The target is a surface antigen domain-containing protein from an unclassified Methylophaga, possibly just one domain of it.

Target sequence: MKGIIIMIATGLSLTINVFAETSNLEFLAGVEAGIDTATAMSDTDLEHTQHVLSAQPIGVAKSWYNEGTSTLYNIKIVKYFQQDKLACVNYDLMVQHNESLDIKPLTACLNHQGNWIASLS

Its site is a face of β-strands running from S63 to P105, together with the loop residues A61 and E99. The binder is a 70-residue miniprotein that meets this face with its first two helices.

Starting binder: DEIKEAIKKLYKKVIKRLKEKGVSKEDKIKILIKVIDKLHDFYYNYDNEEAYDEAEKDLKELLKEELGEN

All structures and effects described here come from computation, not from experiment. Every mutation is in the binder, and each design is made from and compared with the working design, the best one so far.

## Design 1

Q: What does L39I/Y44F do to the starting binder?

A: Predicted binding is essentially unchanged, so the starting binder remains the working design. In helix 2, I39 settles against target M94 and L101, which L39 only grazes. F44, lacking tyrosine's hydroxyl, keeps the contact with target V78 but loses K76. A small gain and a small loss may cancel.

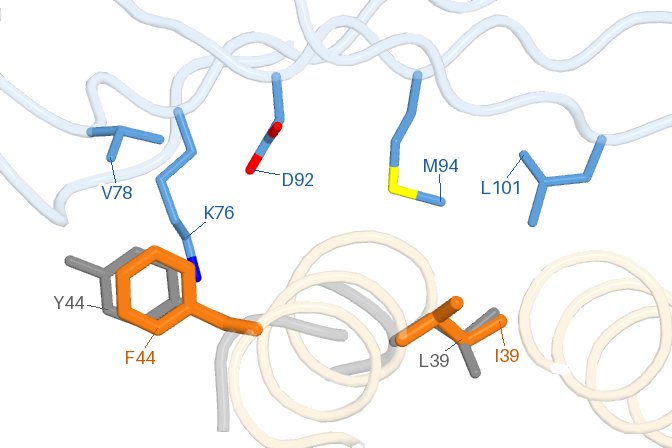
L39I/Y44F near target K76, V78, M94 and L101, with old side chains gray, new ones orange and target residues blue. These views use one predicted model apiece and draw its polar contacts as dashes; a bond that most other predictions lack is treated as absent in the text.

## Design 2

Q: How does K4F/I29R fare?

A: Predicted affinity is lower, and the binder cannot be placed reliably. In the working design, K4 in helix 1 hydrogen-bonds to the backbone of target I103, and I29 in helix 2 rests on target Y65. Arginine brings a charge to a hydrophobic contact, and phenylalanine is a bulky, stiff substitute for lysine. Either could be responsible.

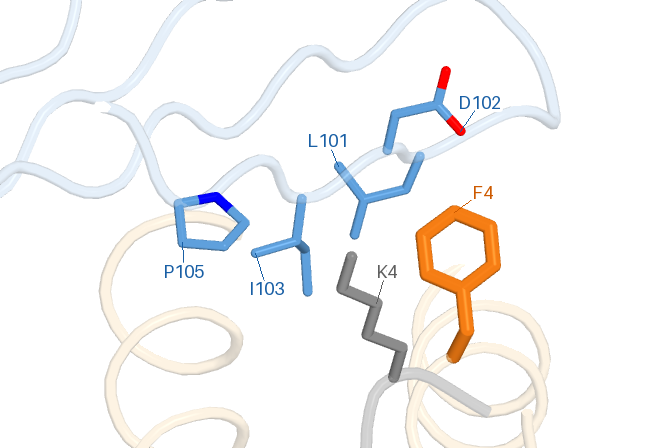
K4F beside target L101, D102, I103 and P105.

## Design 3

Q: What is the effect of D37P?

A: It is expected to hurt, and no dependable pose emerges. Binder D37 sits within helix 2 and hydrogen-bonds to target N74. Proline cannot make that bond and also lacks the backbone NH that a helix needs, so it probably costs both a contact and the local shape.

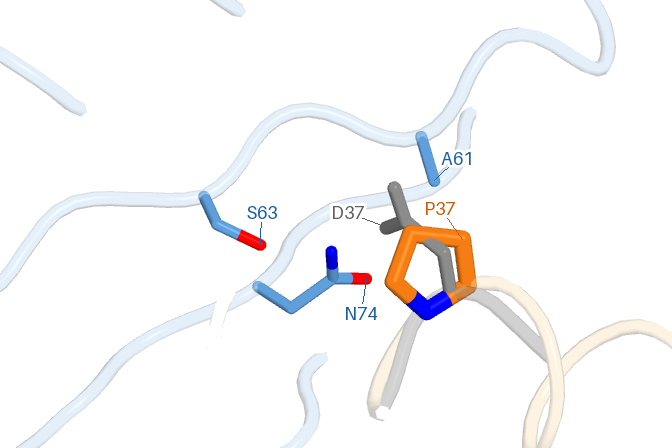
D37P beside target A61, S63 and N74.

## Design 4

Q: How does Y11R/K25E compare with the working design?

A: The pair is disfavored by the calculation, which leaves the binding mode uncertain. Y11 in helix 1 lies across target Q96, E99, S100 and L101, hydrogen-bonding to Q96 and the N98 backbone. K25 in helix 2 touches target Y65 and forms a salt bridge with target E67. Losing the ring may matter, as may placing a glutamate opposite another glutamate.

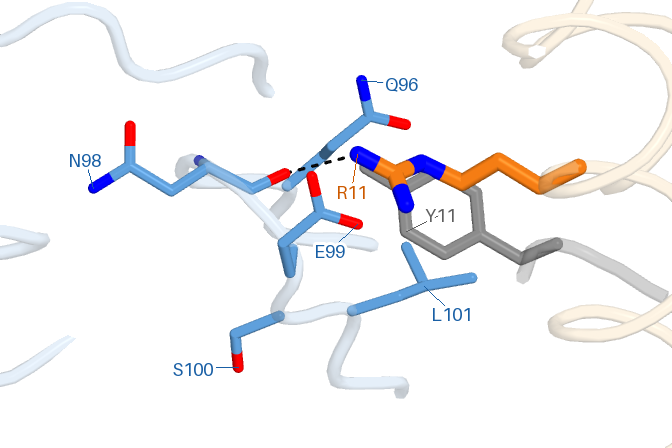
Y11R beside the target stretch from Q96 to L101.

## Design 5

Q: What happens with I29L?

A: Predicted binding is stronger, and this becomes the working design. Both side chains lie against target Y65, so the contacts alone do not explain the gain. Leucine branches farther from the backbone and suits a helix better, which may improve the fit against the ring or steady helix 2.

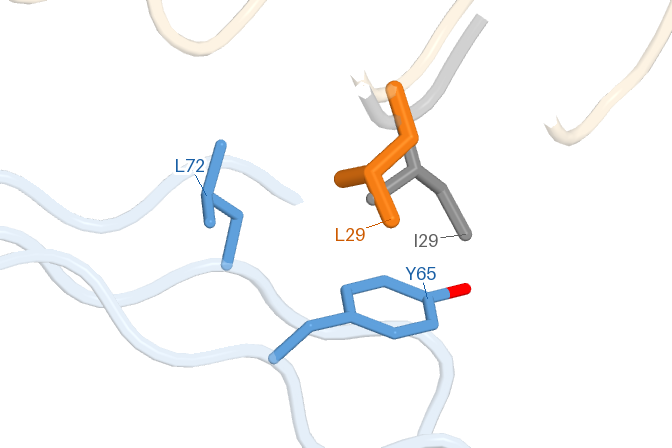
I29L beside target Y65 and L72.

## Design 6

Q: What does L32W/Y43F do?

A: The binder is much less likely to bind, by the model, and has no trustworthy pose. In helix 2, L32 only brushes target L72 and Q96, while Y43 lies against target D92 and I103. Tryptophan may be too large for its place, and phenylalanine removes a polar group beside the aspartate. The two effects cannot be separated.

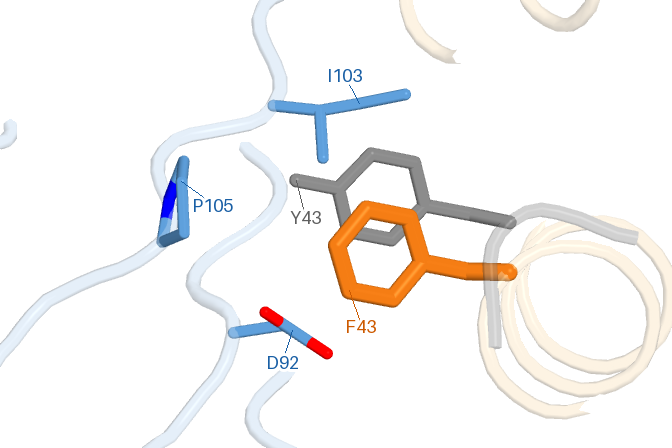
Y43F beside target D92, I103 and P105.

## Design 7

Q: What follows from K8R/L39I?

A: Predicted affinity drops, and the pose becomes unreliable. Both original residues are marginal: K8 in helix 1 just reaches target L101, and L39 just reaches target M94 and L101. L39I was tolerated in design 1, which casts some suspicion on K8R, but both the background and the partner mutation differ. The contacts offer no clear cause.

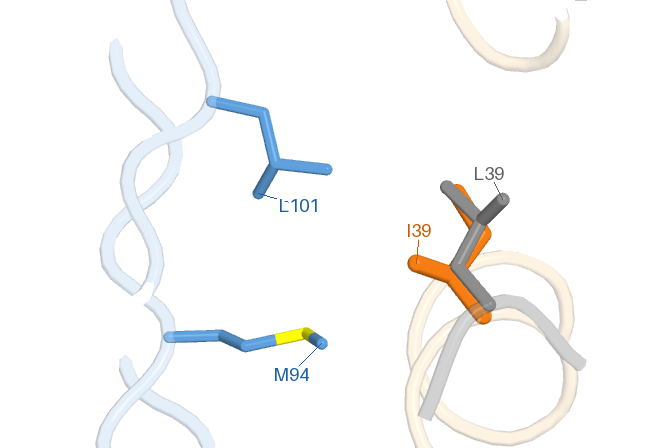
L39I beside target M94 and L101.

## Design 8

Q: How does N48D/D58E affect the binder?

A: Predicted binding is weaker. Position 48 is in a binder loop and position 58 in helix 3, and neither touches the target consistently before or after. Contacts therefore do not explain the result, though the added negative charge or a change in the binder's own fold might.

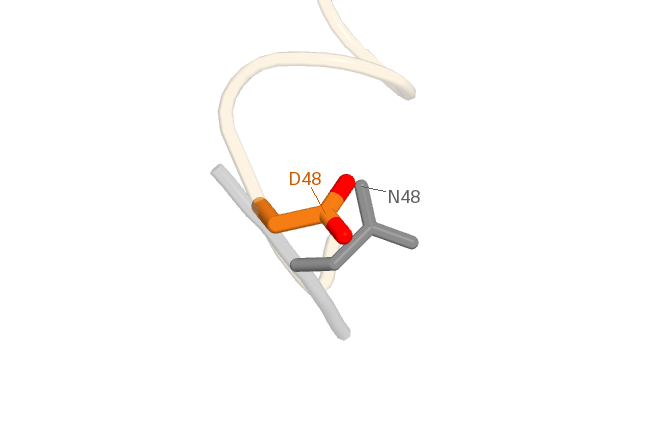
N48D, with no target residue near enough to be drawn.

## Design 9

Q: What comes of I7T/Y44Q?

A: Predicted affinity is much higher, and both mutations enter the working design. Y44 simply rested on target K76 and V78. Q44 gives up V78, stays against K76, and hydrogen-bonds to the K76 backbone and to target D92. An amide can both donate and accept hydrogen bonds, which suits this polar patch.

In helix 1, T7 touches target I103 as I7 did. Binder Y43 also gains contact with target M94, while binder Y11 loses its bond to the target N98 backbone. The glutamine's bonds are a plausible source of the gain, although neither mutation is tried alone.

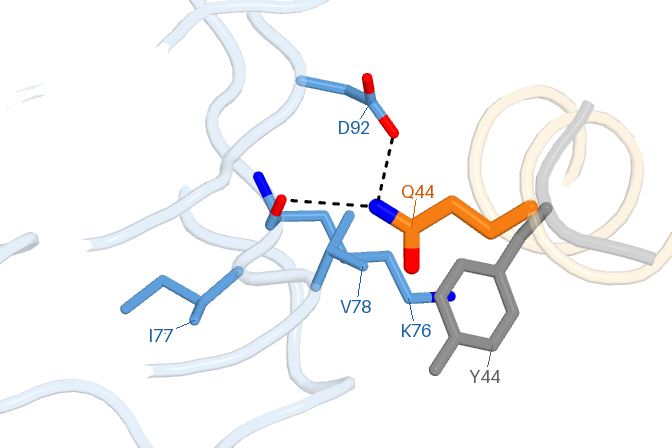
Y44Q beside target K76, I77, V78 and D92.

## Design 10

Q: What is the effect of L29G?

A: It is expected to hurt badly. Here binder L29 covers target Y65 and L72, whereas glycine has no side chain and keeps no lasting contact. Binder I36 picks up target L72 and binder Y11 regains its bond to the target N98 backbone, but these do not compensate. The lost hydrophobic contact is the likely cause, perhaps along with glycine's tendency to loosen a helix.

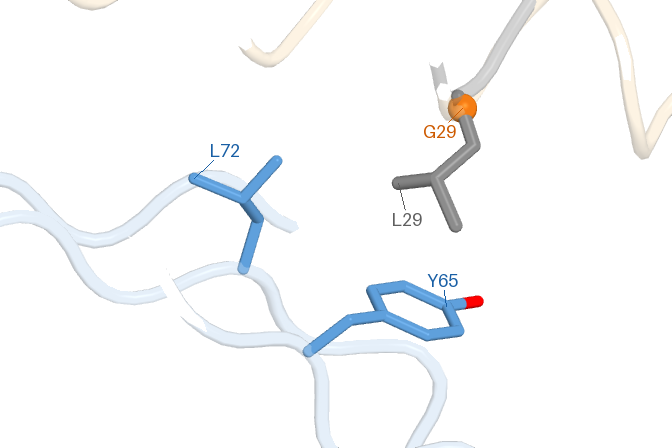
L29G beside target Y65 and L72.

## Design 11

Q: How does I15H/H40W fare?

A: Predicted affinity stays about level, and the working design is retained. In helix 2, W40 keeps histidine's hydrogen bond to target N74 and most of its neighbors. It reaches target I103 but loses I75 and a bond to the D92 backbone. In helix 1, H15 keeps the contact I15 made with target E99 and adds a bond to the N98 backbone.

Other helix 1 contacts are reshuffled: binder K4, for example, gains a salt bridge with target D102, while binder Y11 loses its bond to target Q96. The trades appear to balance.

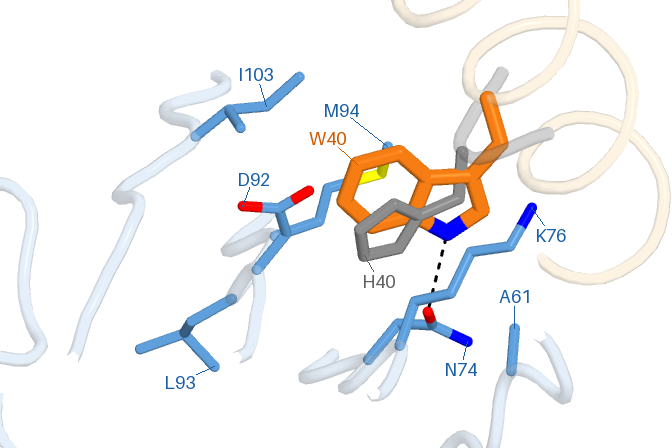
H40W among target N74, K76, D92, M94 and I103.

## Design 12

Q: What does K4M/Y11H do?

A: The pair is favored by the calculation and is carried forward. M4 stays against target I103 without lysine's backbone hydrogen bond. The smaller ring of H11 still lies on target Q96, S100 and L101, but gives up E99 and the bond to Q96. Binder I36 exchanges target L101 for Q96.

Since bonds are lost, the contacts do not readily explain the gain. Uncharged methionine may simply be a better neighbor for the hydrophobic I103.

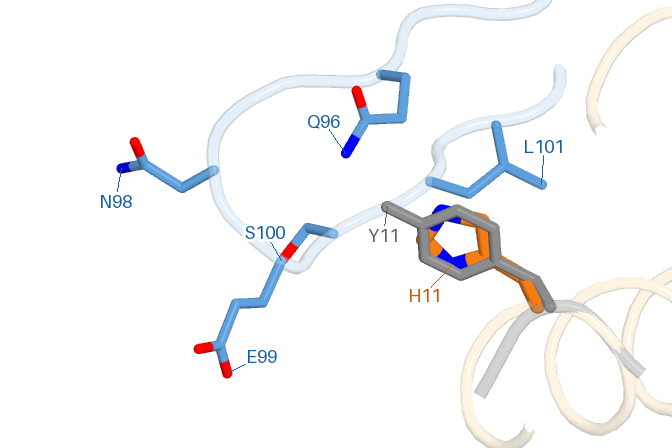
Y11H beside target Q96, N98, E99, S100 and L101.

## Design 13

Q: What happens with I15S/H40E?

A: Predicted binding is far weaker, with no convincing pose. Binder I15 had rested on target E99, which the short serine may not reach. Binder H40 had hydrogen-bonded to target N74 and lain among I75, K76, D92 and M94. Glutamate there would put a negative charge near D92 and the nonpolar M94, a likely mismatch despite the nearby lysine. Either mutation could contribute.

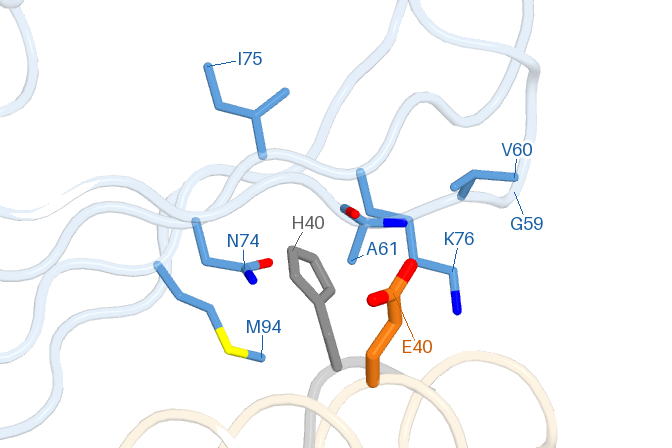
H40E, laid onto the earlier design's pose, near target A61, N74, I75, K76 and M94.

## Design 14

Q: How does M4P/I36K compare?

A: It is strongly disfavored by the calculation, and the binder's position is unresolved. I36 in helix 2 sits against target N74, M94 and Q96 in the middle of the interface, where a lysine's charge would probably be costly to bury. Proline also replaces the methionine that touches target I103 and may disturb the start of helix 1.

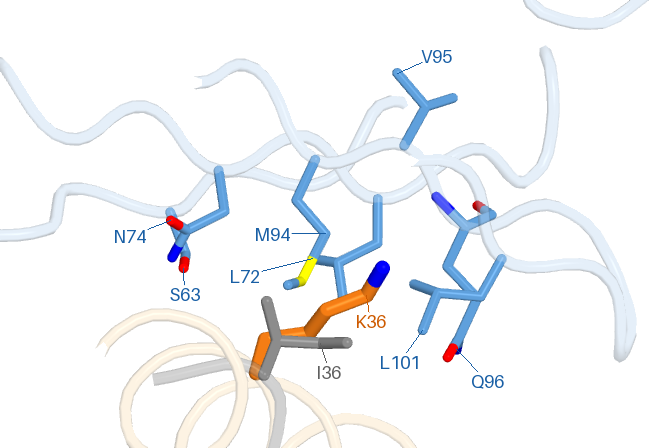
I36K among target L72, N74, M94, Q96 and L101.

## Design 15

Q: What is the result of L29Q/H40Y?

A: Predicted affinity is much lower. Q29 still touches target Y65, but with a polar side chain in place of leucine. Y40 keeps histidine's neighbors, adds target A61, and trades the bond to the N74 side chain for bonds to the backbones of N74, K76 and D92. Meanwhile, binder Q44 loses its own bond to the target K76 backbone.

More hydrogen bonds evidently do not guarantee a better prediction. Bulk alone is a poor explanation, since tryptophan was tolerated at position 40 in design 11. The polar Q29 or the disturbed Q44 may be responsible.

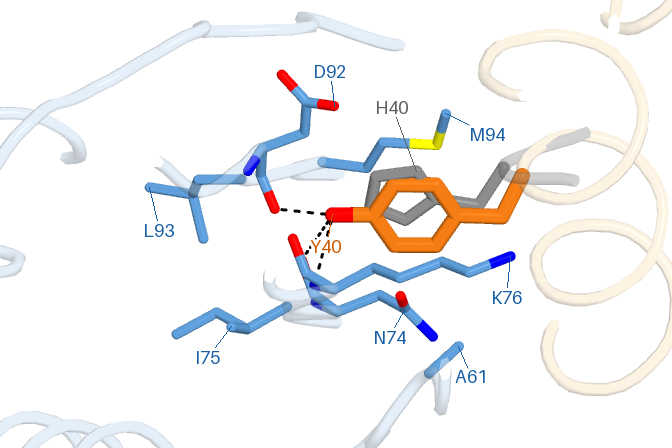
H40Y among target A61, N74, K76, D92 and M94.

## Design 16

Q: What does I36L/H40M do?

A: The binder is more likely to bind, by the model, and this becomes the working design. L36 keeps target N74 and M94 and swaps the polar Q96 for the hydrophobic L72 and L101. M40 touches the same target residues as histidine, from N74 to M94, without the hydrogen bond to N74. Binder L39 now also rests on target M94. Together, these changes suggest a better nonpolar fit around M94, though the credit cannot be divided.

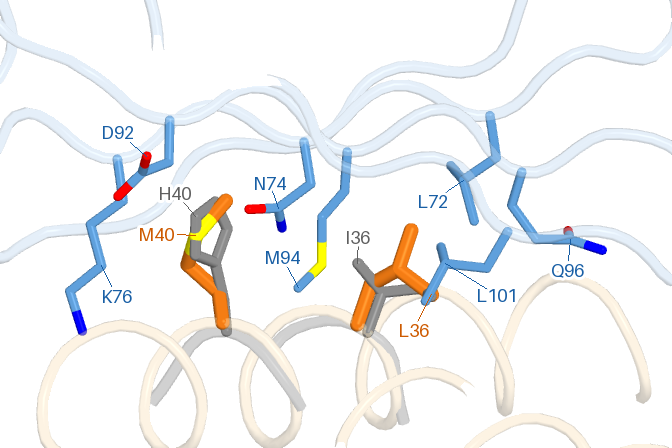
I36L/H40M among target L72, N74, K76, D92, M94 and L101.

## Design 17

Q: What is the effect of L39H/D41P?

A: Predicted binding weakens sharply. Binder L39 had touched target M94, and binder D41 had formed a salt bridge with target K76; neither replacement holds a stable contact. Binder M40, between them, loses target N74, I75 and K76. New contacts from binder D37 to target S63 and from binder Q44 to target V78 do not make up for this. Proline may distort helix 2, and the polar histidine may add to the loss.

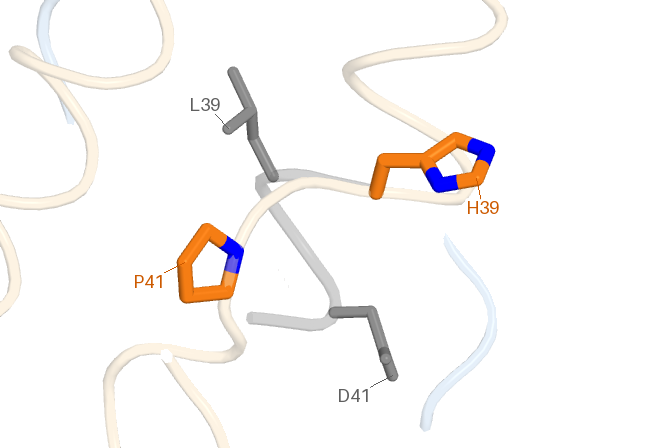
L39H/D41P, with the old binder laid onto the new pose and no target residue near enough to be drawn.

## What the target wants

The best design overall is design 16, which carries K4M/I7T/Y11H/I29L/I36L/H40M/Y44Q. Its predicted binding is far stronger than that of the starting binder, and its interface is modelled with confidence.

Final binder: DEIMEATKKLHKKVIKRLKEKGVSKEDKLKILIKVLDKLMDFYQNYDNEEAYDEAEKDLKELLKEELGEN

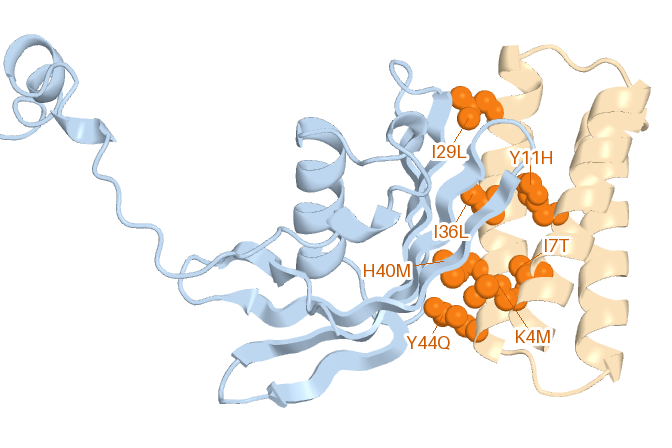
The whole final complex, with the target pale blue, the binder pale orange and side chains that differ from the start as orange spheres.

The predictions favor an unbroken helix 2 with a largely nonpolar face. Binder L29 and I33 cover the target's Y65 and L72 patch, while binder L36, L39, M40 and Y43 gather around target M94. Leucine at 29 has the clearest support, since it was tried alone. Polar side chains complete the helix: binder D37 bonds to target N74, D41 pairs with target K76, and Q44 links the target's K76 backbone and D92.

On helix 1, the favored arrangement has uncharged M4 and T7 against target I103, a ring at position 11 over target Q96, S100 and L101, and binder I15 and K19 at target E99.

The predictions argue against proline within helix 2 and glycine at position 29. With less certainty, because these mutations came in pairs, they also disfavor polar or charged residues at 29 and 39, charges at 11, 36 and 40, glutamate at 25 and tryptophan at 32.